# A nanobody on a helical face of a YCII-related protein: one set of mutations after another

Target, a YCII-related domain-containing protein from Nakamurella: MPVFAVLYDYAKESDAGRDQHRPAHREFLGSLTGPVTALATGPWGDEPAGALIIVEGPSAGEVAAKLDDDPFQVQQLISARRIREWTQVKGPWA

Starting binder, a nanobody: QVQLQESGGGLVQAGGSLRLSCKASGIIVSDYYMTWYRQAPGKERELVALIMRSGLIYTVDSVKGRFTISRDNVQNTVYLEMNNLKPEDTAVYYCNATRTAEGSEYWGQGTQVTVSS

Co-folded model of the target and the binder:
Amino acid sequence: MPVFAVLYDYAKESDAGRDQHRPAHREFLGSLTGPVTALATGPWGDEPAGALIIVEGPSAGEVAAKLDDDPFQVQQLISARRIREWTQVKGPWA
Amino acid sequence: QVQLQESGGGLVQAGGSLRLSCKASGIIVSDYYMTWYRQAPGKERELVALIMRSGLIYTVDSVKGRFTISRDNVQNTVYLEMNNLKPEDTAVYYCNATRTAEGSEYWGQGTQVTVSS
Repeated sequence: MPVFAVLYDYAKESDAGRDQHRPAHREFLGSLTGPVTALATGPWGDEPAGALIIVEGPSAGEVAAKLDDDPFQVQQLISARRIREWTQVKGPWA
Repeated sequence: QVQLQESGGGLVQAGGSLRLSCKASGIIVSDYYMTWYRQAPGKERELVALIMRSGLIYTVDSVKGRFTISRDNVQNTVYLEMNNLKPEDTAVYYCNATRTAEGSEYWGQGTQVTVSS
């Protein structure tokens, strides 16, 4: 099953909206257990605000379609989302 | 034309129960991120509970265990079952529908819930 790196850039002035919806966002990510499976999630430690999500899924299109249901995406708190397939050379999901 | 119609509000004594309904027309509720919000006088509108397109739910901590959101796709209706009501639950309750693909957001007109001591 292919693995994808998903990069979120958060929308400008989205801090309050993300605070309000963060618990639902975390519930959503935790619910991704197949066929699109969230393997790791976390915000950047630096600016600009955003996140990295590592997901397993059948295709980039199916990953995108599933992530369209992310509360942060639904509430327009994400200004850009990039999805790139990657091959794990070393790591816990090989 | 999209319409969300809330009903089921009213006056109830503390400890009582109410079931709010949000009947939708012009959209299919299972295609939408459906949310209940509430607004008490002089306060900002706050999230209460939501149900995602997948059926996954989230309920805020202040009402967890007392309020339950659900969806009936046959009746095209979203419910908020409210138990063990408290005076601090007094507010206008609003149904909201949102979907990423359109970027659209729809609101109902609200239904008043008043909990007396």

Residues are numbered sequentially along each chain shown, so the nanobody's numbers don't follow an antibody numbering scheme. Everything here, structures and outcomes alike, comes from computer prediction, and no experiment has tested any of it.

The site lies mostly on helices of the target. One helical stretch offers Gln20, Pro23, Ala24, Glu27, Phe28 and Ser31; another region offers Asp68, Asp69, Pro71, Gln73 and Val74, with Gln76 in a loop just beyond. It is a mixed surface: nonpolar side chains sit among acidic and polar ones.

In the starting model, the nanobody's CDR1 places Tyr33 against the target's Pro71 and Val74. CDR2 brings Met52 to Ala24, Phe28 and Pro71, Arg53 to Asp69, Leu56 to Glu27 and Ser31, and Tyr58 to Pro23 and Ala24. CDR3 adds Thr98, Thr100 and Gly103 near Asp68, Gln73, Val74 and Gln76. Framework residue Leu47 rests on Gln20.

Each mutant below is built on the best design so far and compared with it. Before reading on in each section, try to guess the result from the chemistry.

## Arg53 to Thr, with Leu56 to Asn

Both mutations fall in CDR2. Arg53 forms a salt bridge with the target's Asp69, pairing a positive charge with a negative one. Leu56 lies against the target's Glu27 and Ser31. The mutant puts a short, neutral threonine at 53 and a polar asparagine at 56.

This mutant ranks far worse, and the best design so far stays as it is. The model no longer settles on a reliable placement for either new side chain, so there are no new contacts to read. Losing the charge pair probably hurts, but the two changes come together and the blame can't be divided.

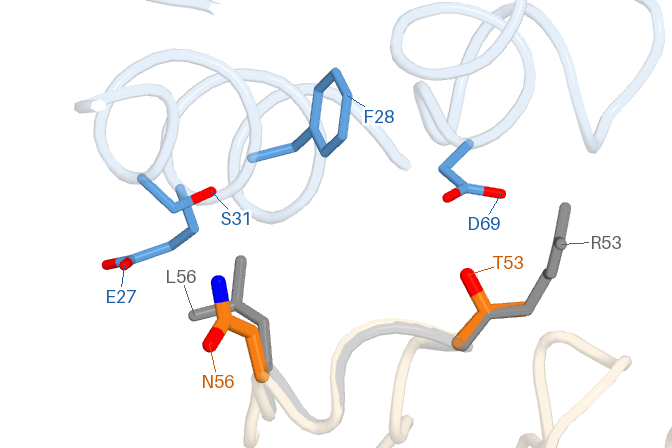
Close-up of Leu56 to Asn and Arg53 to Thr laid onto the earlier design's pose, with old side chains gray, new ones orange, and the target's Glu27, Phe28, Ser31 and Asp69 blue. Each close-up shows one of several predicted models, with close polar atoms joined by dashes; a bond that most other predictions lack is treated as absent in the text.

## Tyr58 to Phe

Tyr58, at the far end of CDR2, sets its aromatic ring against the target's Pro23 and Ala24. Phenylalanine keeps the ring and removes only the hydroxyl group.

The mutant ranks about level with the best design so far, which therefore stays unchanged. Phe58 touches the same two target residues, Pro23 and Ala24. The likely reading is that the ring matters here and the hydroxyl adds little.

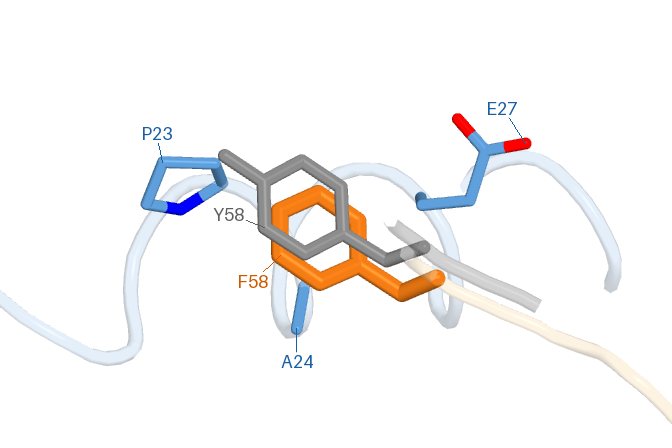
Close-up of Tyr58 to Phe, with the target's Pro23, Ala24 and Glu27.

## Leu50 to Gly, with Arg53 to Asn

Leu50 is a CDR2 residue that makes only marginal contact with the target's Ala24. Arg53 again holds its salt bridge with the target's Asp69. Here glycine removes the side chain at 50, and asparagine at 53 keeps some polarity but gives up the charge.

The modelled interaction gets much weaker, and neither mutation is kept. Neither position has a dependable pose in the prediction. The lost positive charge opposite Asp69 is a plausible contributor, though the glycine could matter as much.

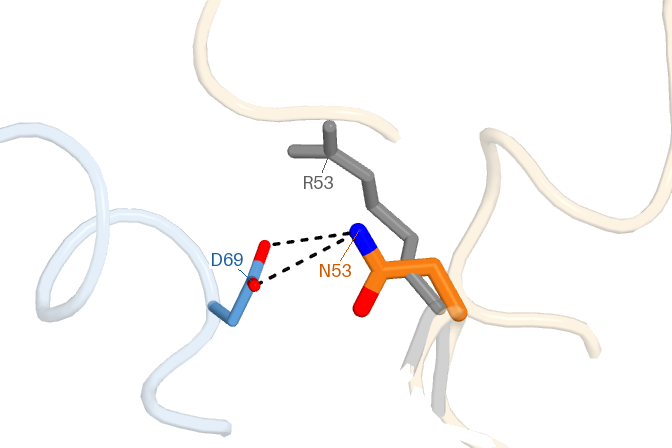
Close-up of Arg53 to Asn, with the target's Asp69.

## Tyr33 to Ser, with Leu56 to Tyr

Tyr33 in CDR1 rests on the target's Pro71 and Val74, while Leu56 in CDR2 lies against Glu27 and Ser31. Serine is a small polar replacement at 33; tyrosine is a bulky aromatic one at 56.

Against the best design so far, this mutant ranks far worse and is dropped. The model gives no trustworthy position for Ser33 or Tyr56. Serine has little nonpolar surface to offer Pro71 and Val74, which may explain part of the loss, but the result belongs to the pair.

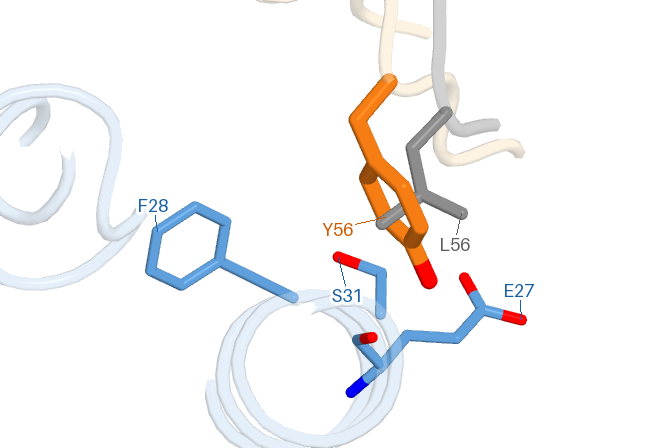
Close-up of Leu56 to Tyr, with the target's Glu27, Phe28 and Ser31.

## Glu105 to Leu

Glu105 sits late in CDR3 and has no lasting contact with the target in the starting model. Leucine swaps its negative charge for a nonpolar side chain.

The ranking hardly moves, and the best design so far keeps its glutamate. Leu105 doesn't establish a lasting contact either. With nothing touched before or after, a flat result is unsurprising.

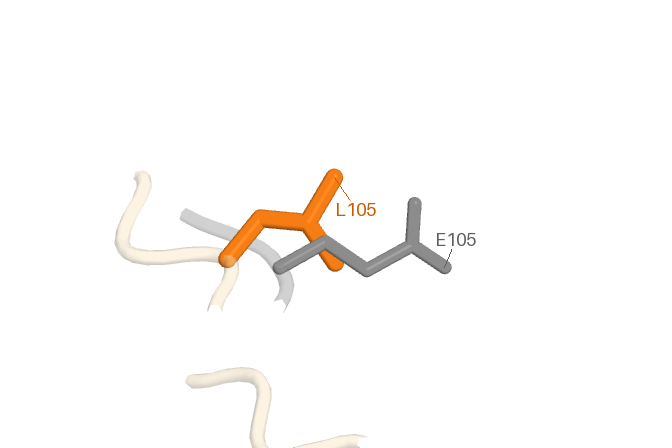
Close-up of Glu105 to Leu, where no target residue is close enough to be drawn.

## Leu50 to Arg, with Leu56 to Tyr

Two CDR2 leucines change together. Leu50 only grazes the target's Ala24, whereas Leu56 contacts Glu27 and Ser31. The mutant has a long, positively charged arginine at 50 and a large aromatic tyrosine at 56.

It ranks far worse, leaving the best design so far in place. Neither new side chain is placed with confidence, so the contacts can't show what goes wrong. Both replacements are bulkier than leucine, and crowding is one possible explanation.

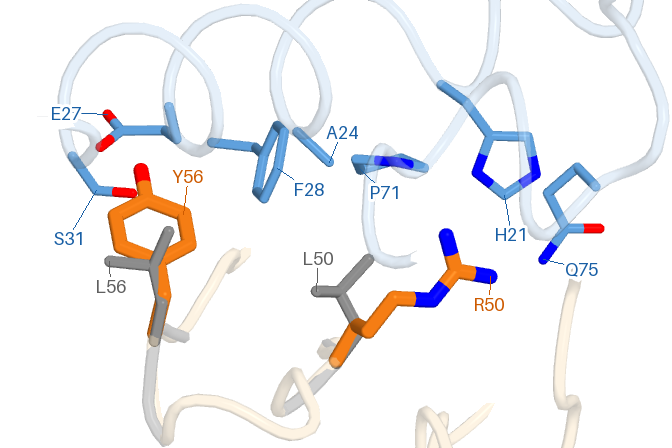
Close-up of Leu56 to Tyr and Leu50 to Arg laid onto the earlier design's pose, with the target's His21, Ala24, Glu27, Phe28, Ser31, Pro71 and Gln75.

## Arg53 to Asn, with Thr98 to Met

Arg53 makes its salt bridge with the target's Asp69. Thr98, in CDR3, contacts the target's Val74. The mutant combines asparagine at 53 with methionine, a longer and more nonpolar side chain, at 98.

The modelled interaction gets weaker, and both mutations are left behind. Yet the contacts look busy: Asn53 makes a hydrogen bond to Asp69, and Met98 reaches Val74, Gln75 and Gln76. A neutral hydrogen bond may be a poor substitute for the charge pair, but the effect of Met98 can't be separated from it.

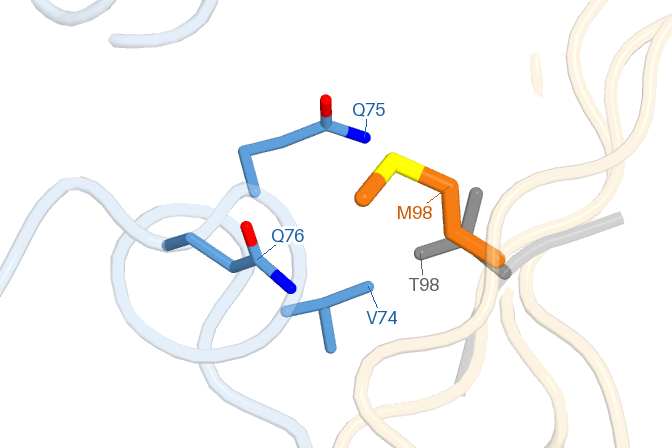
Close-up of Thr98 to Met, with the target's Val74, Gln75 and Gln76.

## Thr98 to Gly, with Glu102 to Asp

Both mutations are in CDR3. Thr98 touches the target's Val74; Glu102 has no lasting target contact. Glycine leaves position 98 without a side chain, and aspartate keeps the negative charge at 102 on a shorter one.

The mutant ranks far better. Both mutations are carried forward, and this becomes the best design so far. At the changed positions the contacts do not explain the gain: Gly98 only brushes Val74, and Asp102 still has no lasting contact. Elsewhere, the binder's framework residue Tyr37 gains a hydrogen bond to the target's His21. Relief of crowding at 98 is possible, but the two mutations share the credit.

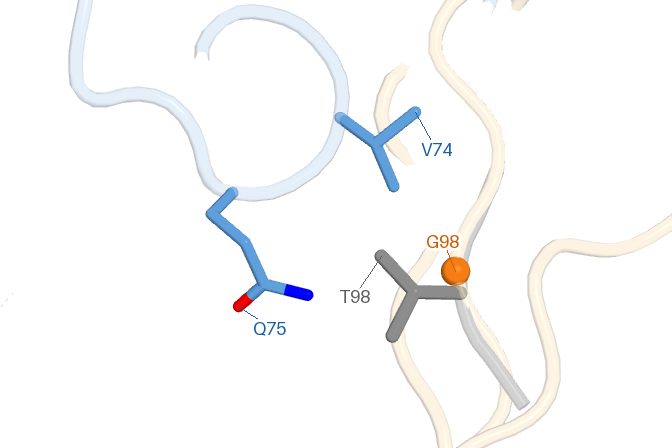
Close-up of Thr98 to Gly, with the target's Val74 and Gln75.

## Tyr33 to Asn

Tyr33 still lies against the target's Pro71 and Val74. This time it changes alone, to asparagine, which is smaller and polar.

The mutant ranks worse, so tyrosine stays. Asn33 hydrogen-bonds to the backbone of the target's Asp69 and keeps contact with Val74, but loses Pro71. Its neighbours shift as well: the binder's Leu50 moves from Ala24 to Pro71, and Met52 loses Ala24. The new hydrogen bond apparently doesn't repay the lost nonpolar contact.

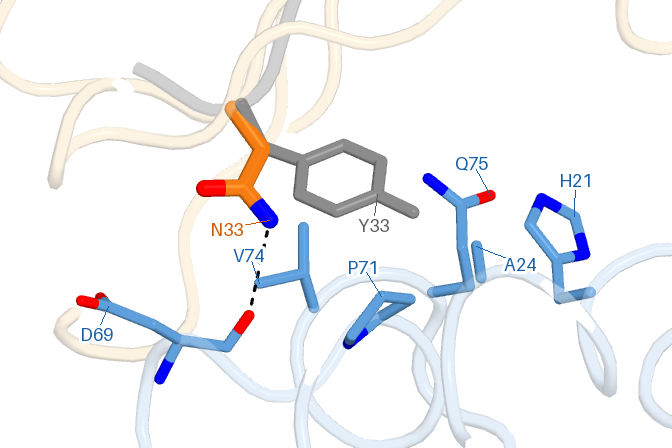
Close-up of Tyr33 to Asn, with the target's His21, Ala24, Asp69, Pro71, Val74 and Gln75.

## Tyr33 to Arg, with Thr35 to Val

Both changes are in CDR1. Tyr33 contacts the target's Pro71 and Val74, and Thr35 makes only slight contact with Gln75. Arginine brings length and positive charge to 33; valine makes 35 nonpolar.

The modelled interaction gets much weaker, and the best design so far is unchanged. No confident placement emerges for either residue. A charged side chain is a doubtful partner for Pro71 and Val74, though the valine may also play a part.

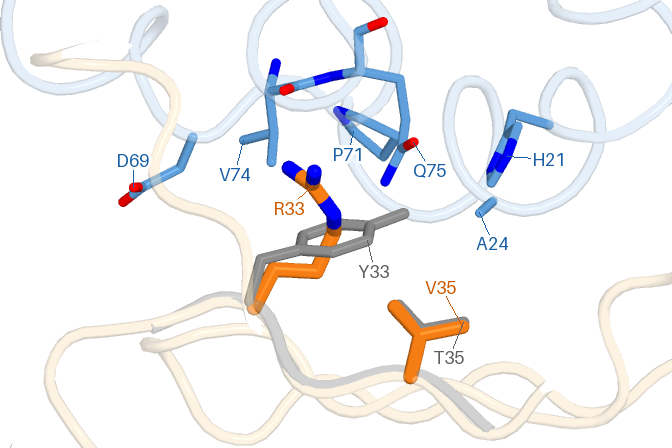
Close-up of Tyr33 to Arg and Thr35 to Val laid onto the earlier design's pose, with the target's His21, Ala24, Asp69, Pro71, Val74 and Gln75.

## Thr100 to Ala

In the best design so far, the side chain of Thr100 in CDR3 hydrogen-bonds to the backbone of the target's Asp68 and Val74. It also lies against Asp68 and Gln73. Alanine is smaller and lacks the hydroxyl.

This mutant ranks worse, and threonine is retained. Ala100 still contacts Asp68, Gln73 and Val74, but the side-chain hydrogen bonds are gone. Their loss is the likely cause, since the packing largely survives.

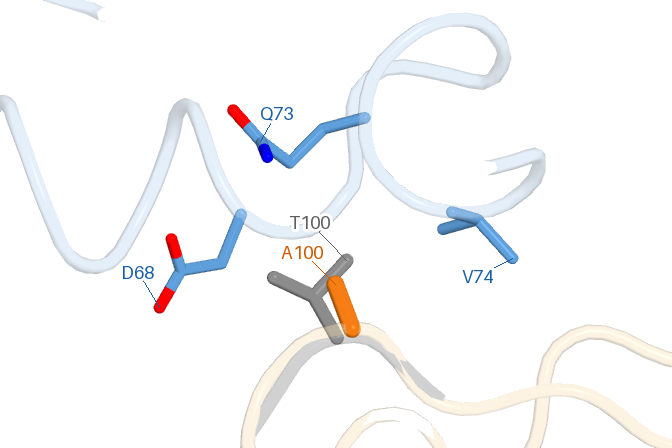
Close-up of Thr100 to Ala, with the target's Asp68, Gln73 and Val74.

## Tyr58 to Trp

Tyr58 holds its place in CDR2 against the target's Pro23 and Ala24. Tryptophan is also aromatic, but larger.

The prediction ranks the mutant worse, and Tyr58 remains. Trp58 keeps Pro23 and Ala24 and adds Glu27, while the binder's Leu56 picks up Ser31. More contacts do not bring a better rank here. The extra bulk may cost more than it gains.

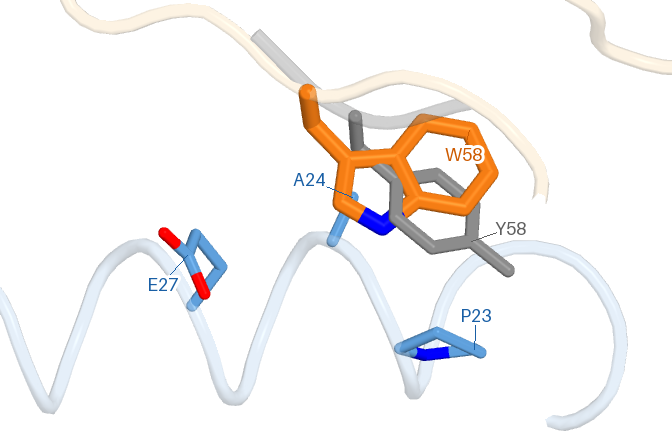
Close-up of Tyr58 to Trp, with the target's Pro23, Ala24 and Glu27.

## Gly103 to Phe

Gly103 in CDR3 has no side chain; its own backbone makes a hydrogen bond to the target's Gln76. Phenylalanine introduces a large aromatic group at that point.

The modelled interaction gets weaker, and glycine is kept. Phe103 makes only a faint contact with Gln76, and the backbone hydrogen bond is no longer seen. The bulky ring may disturb the close approach that bond needs.

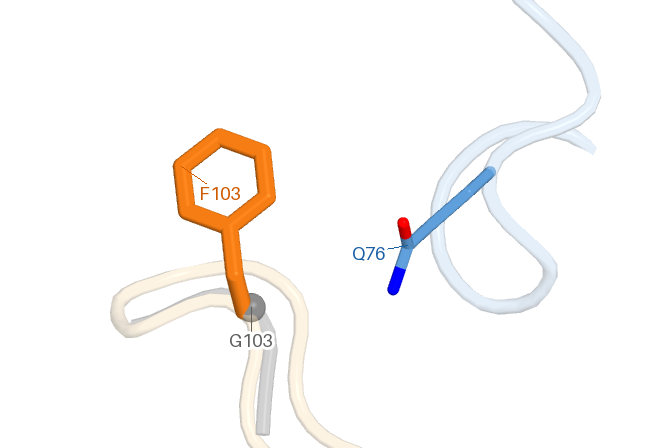
Close-up of Gly103 to Phe, with the target's Gln76.

## Leu56 to Lys

In the best design so far, Leu56 lies against the target's Glu27. Lysine replaces its nonpolar side chain with a long one carrying a positive charge, and no other position changes.

The mutant ranks far worse, and leucine stays. Opposite charges might suggest an attraction to Glu27, but the model offers no confident pose in which to look for it. The loss of a compact nonpolar side chain is a reasonable suspect.

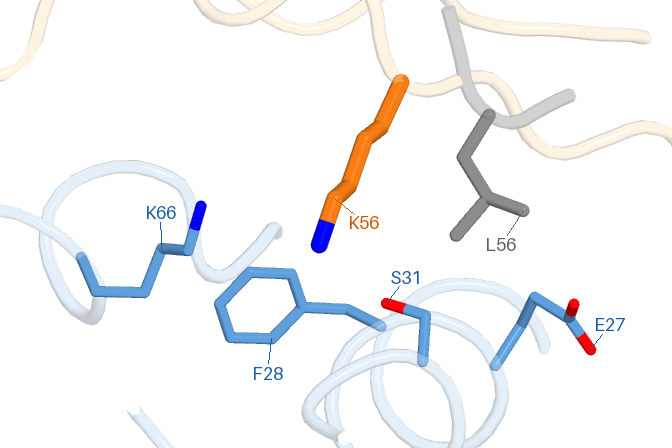
Close-up of Leu56 to Lys, with the target's Glu27, Phe28, Ser31 and Lys66.

## Gly103 to Lys, with Glu105 to Leu

Two CDR3 positions change. Gly103 makes its backbone hydrogen bond to the target's Gln76, and Glu105 now has a marginal contact with Gln75. Lysine adds a long, charged side chain at 103, and leucine makes 105 nonpolar.

The mutant ranks better, so both mutations are carried forward into a new best design so far. Lys103 preserves the backbone hydrogen bond to Gln76, and Leu105 now lies against Gln75 and Gln76. The binder's Tyr33 also gains contact with, and a hydrogen bond to, the target's His21, while the backbone of Arg45 bonds to Gln20. Leu105 may help through its new contacts, but the pair earns the result together.

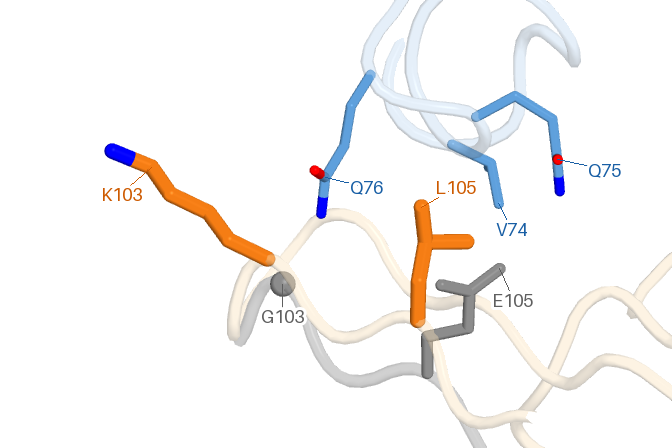
Close-up of Glu105 to Leu and Gly103 to Lys, with the target's Val74, Gln75 and Gln76.

## Met52 to Pro

Met52 in CDR2 reaches three nonpolar target residues: Ala24, Phe28 and Pro71. Proline is nonpolar too, but shorter and more rigid.

The mutant ranks far worse, and methionine remains. Pro52 keeps no lasting contact with the target, and the binder's Tyr33 loses its contacts with His21 and Gln75. Proline is probably too short and stiff to replace methionine's reach.

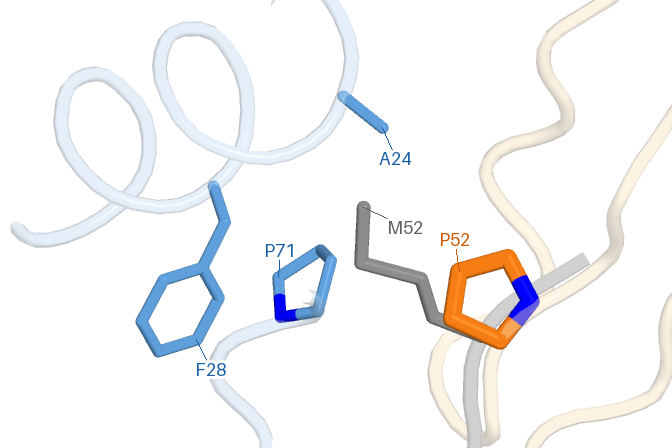
Close-up of Met52 to Pro, with the target's Ala24, Phe28 and Pro71.

## Arg53 to Ala, with Asn96 to Ser

Arg53 in CDR2 keeps its salt bridge with the target's Asp69, and Asn96 in CDR3 lightly touches Gln75. Alanine removes the charge and most of the side chain at 53; serine is a smaller polar residue at 96.

The modelled interaction gets weaker, and neither mutation is adopted. Ala53 and Ser96 both lack a lasting target contact. Losing the salt bridge is the more obvious cost, though Ser96 may contribute.

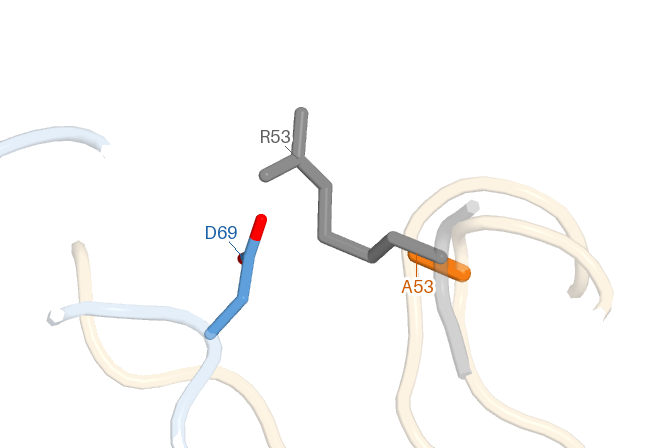
Close-up of Arg53 to Ala, with the target's Asp69.

## Tyr33 to Leu

Tyr33 now touches His21, Pro71, Val74 and Gln75 on the target and hydrogen-bonds to His21. Leucine is nonpolar, smaller than tyrosine, and can't make that side-chain hydrogen bond.

The mutant ranks better, and leucine is carried forward. Leu33 keeps Pro71 and Val74 but gives up His21 and Gln75, while the binder's Tyr37 gains packing against His21. A compact nonpolar side chain may simply suit Pro71 and Val74 better than the larger, polar-tipped tyrosine.

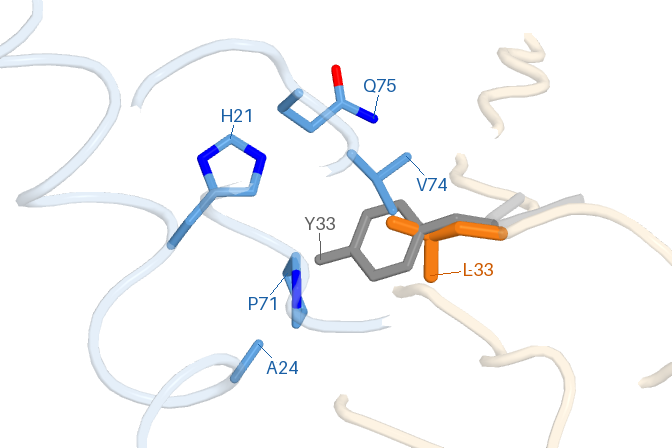
Close-up of Tyr33 to Leu, with the target's His21, Ala24, Pro71, Val74 and Gln75.

## The final design

The last mutant is the best overall, and it ranks far better than the starting nanobody. It carries Tyr33 to Leu, Thr98 to Gly, Glu102 to Asp, Gly103 to Lys and Glu105 to Leu, and its predicted interface is confident.

Final binder: QVQLQESGGGLVQAGGSLRLSCKASGIIVSDYLMTWYRQAPGKERELVALIMRSGLIYTVDSVKGRFTISRDNVQNTVYLEMNNLKPEDTAVYYCNAGRTADKSLYWGQGTQVTVSS

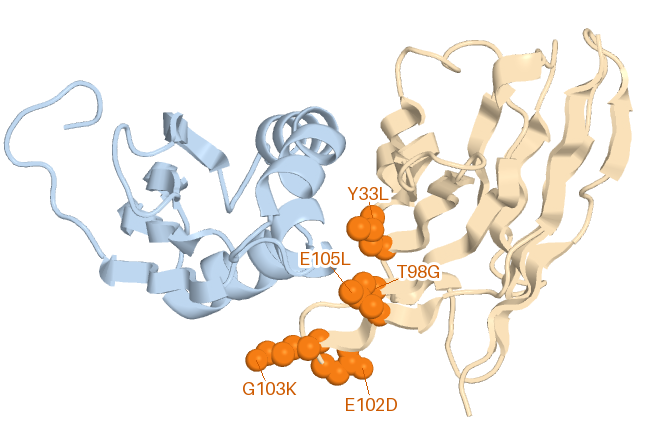
The whole final complex, with the target pale blue, the binder pale orange, and the side chains that differ from the start shown as orange spheres.

## What this target wants from a binder

The predictions favor nonpolar side chains in the middle of the site. At 33, leucine ranks above tyrosine against the target's Pro71 and Val74, and asparagine ranks below it; serine and arginine also do badly, though only in company. At 52, methionine's reach toward Phe28 and Pro71 is worth keeping, and proline is one to avoid. At 56, leucine is favored: lysine fails alone, and asparagine and tyrosine fail in pairs. Leu50 also looks worth keeping, though it is never tested alone.

At 58, an aromatic ring of modest size suits Pro23 and Ala24. Tyrosine and phenylalanine rank about equally, and tryptophan ranks worse.

Polar groups earn their place where they meet a specific partner. Arginine at 53 faces Asp69, and every mutant without it ranks worse, although another mutation is always present. Threonine at 100 is better supported, because alanine alone loses its hydrogen bonds and ranks worse.

In CDR3, the predictions favor glycine at 98 together with aspartate at 102, and lysine at 103 together with leucine at 105. Neither pair is fully untangled. Leucine at 105 alone changes little in the starting design, and phenylalanine at 103 is best avoided, as it loses the backbone bond to Gln76.

The broader lesson is that counting contacts isn't enough. Trp58 gains a contact and ranks worse, while Leu33 gives some up and ranks better. What the predictions favor is side chains whose size and polarity match the part of the target they face.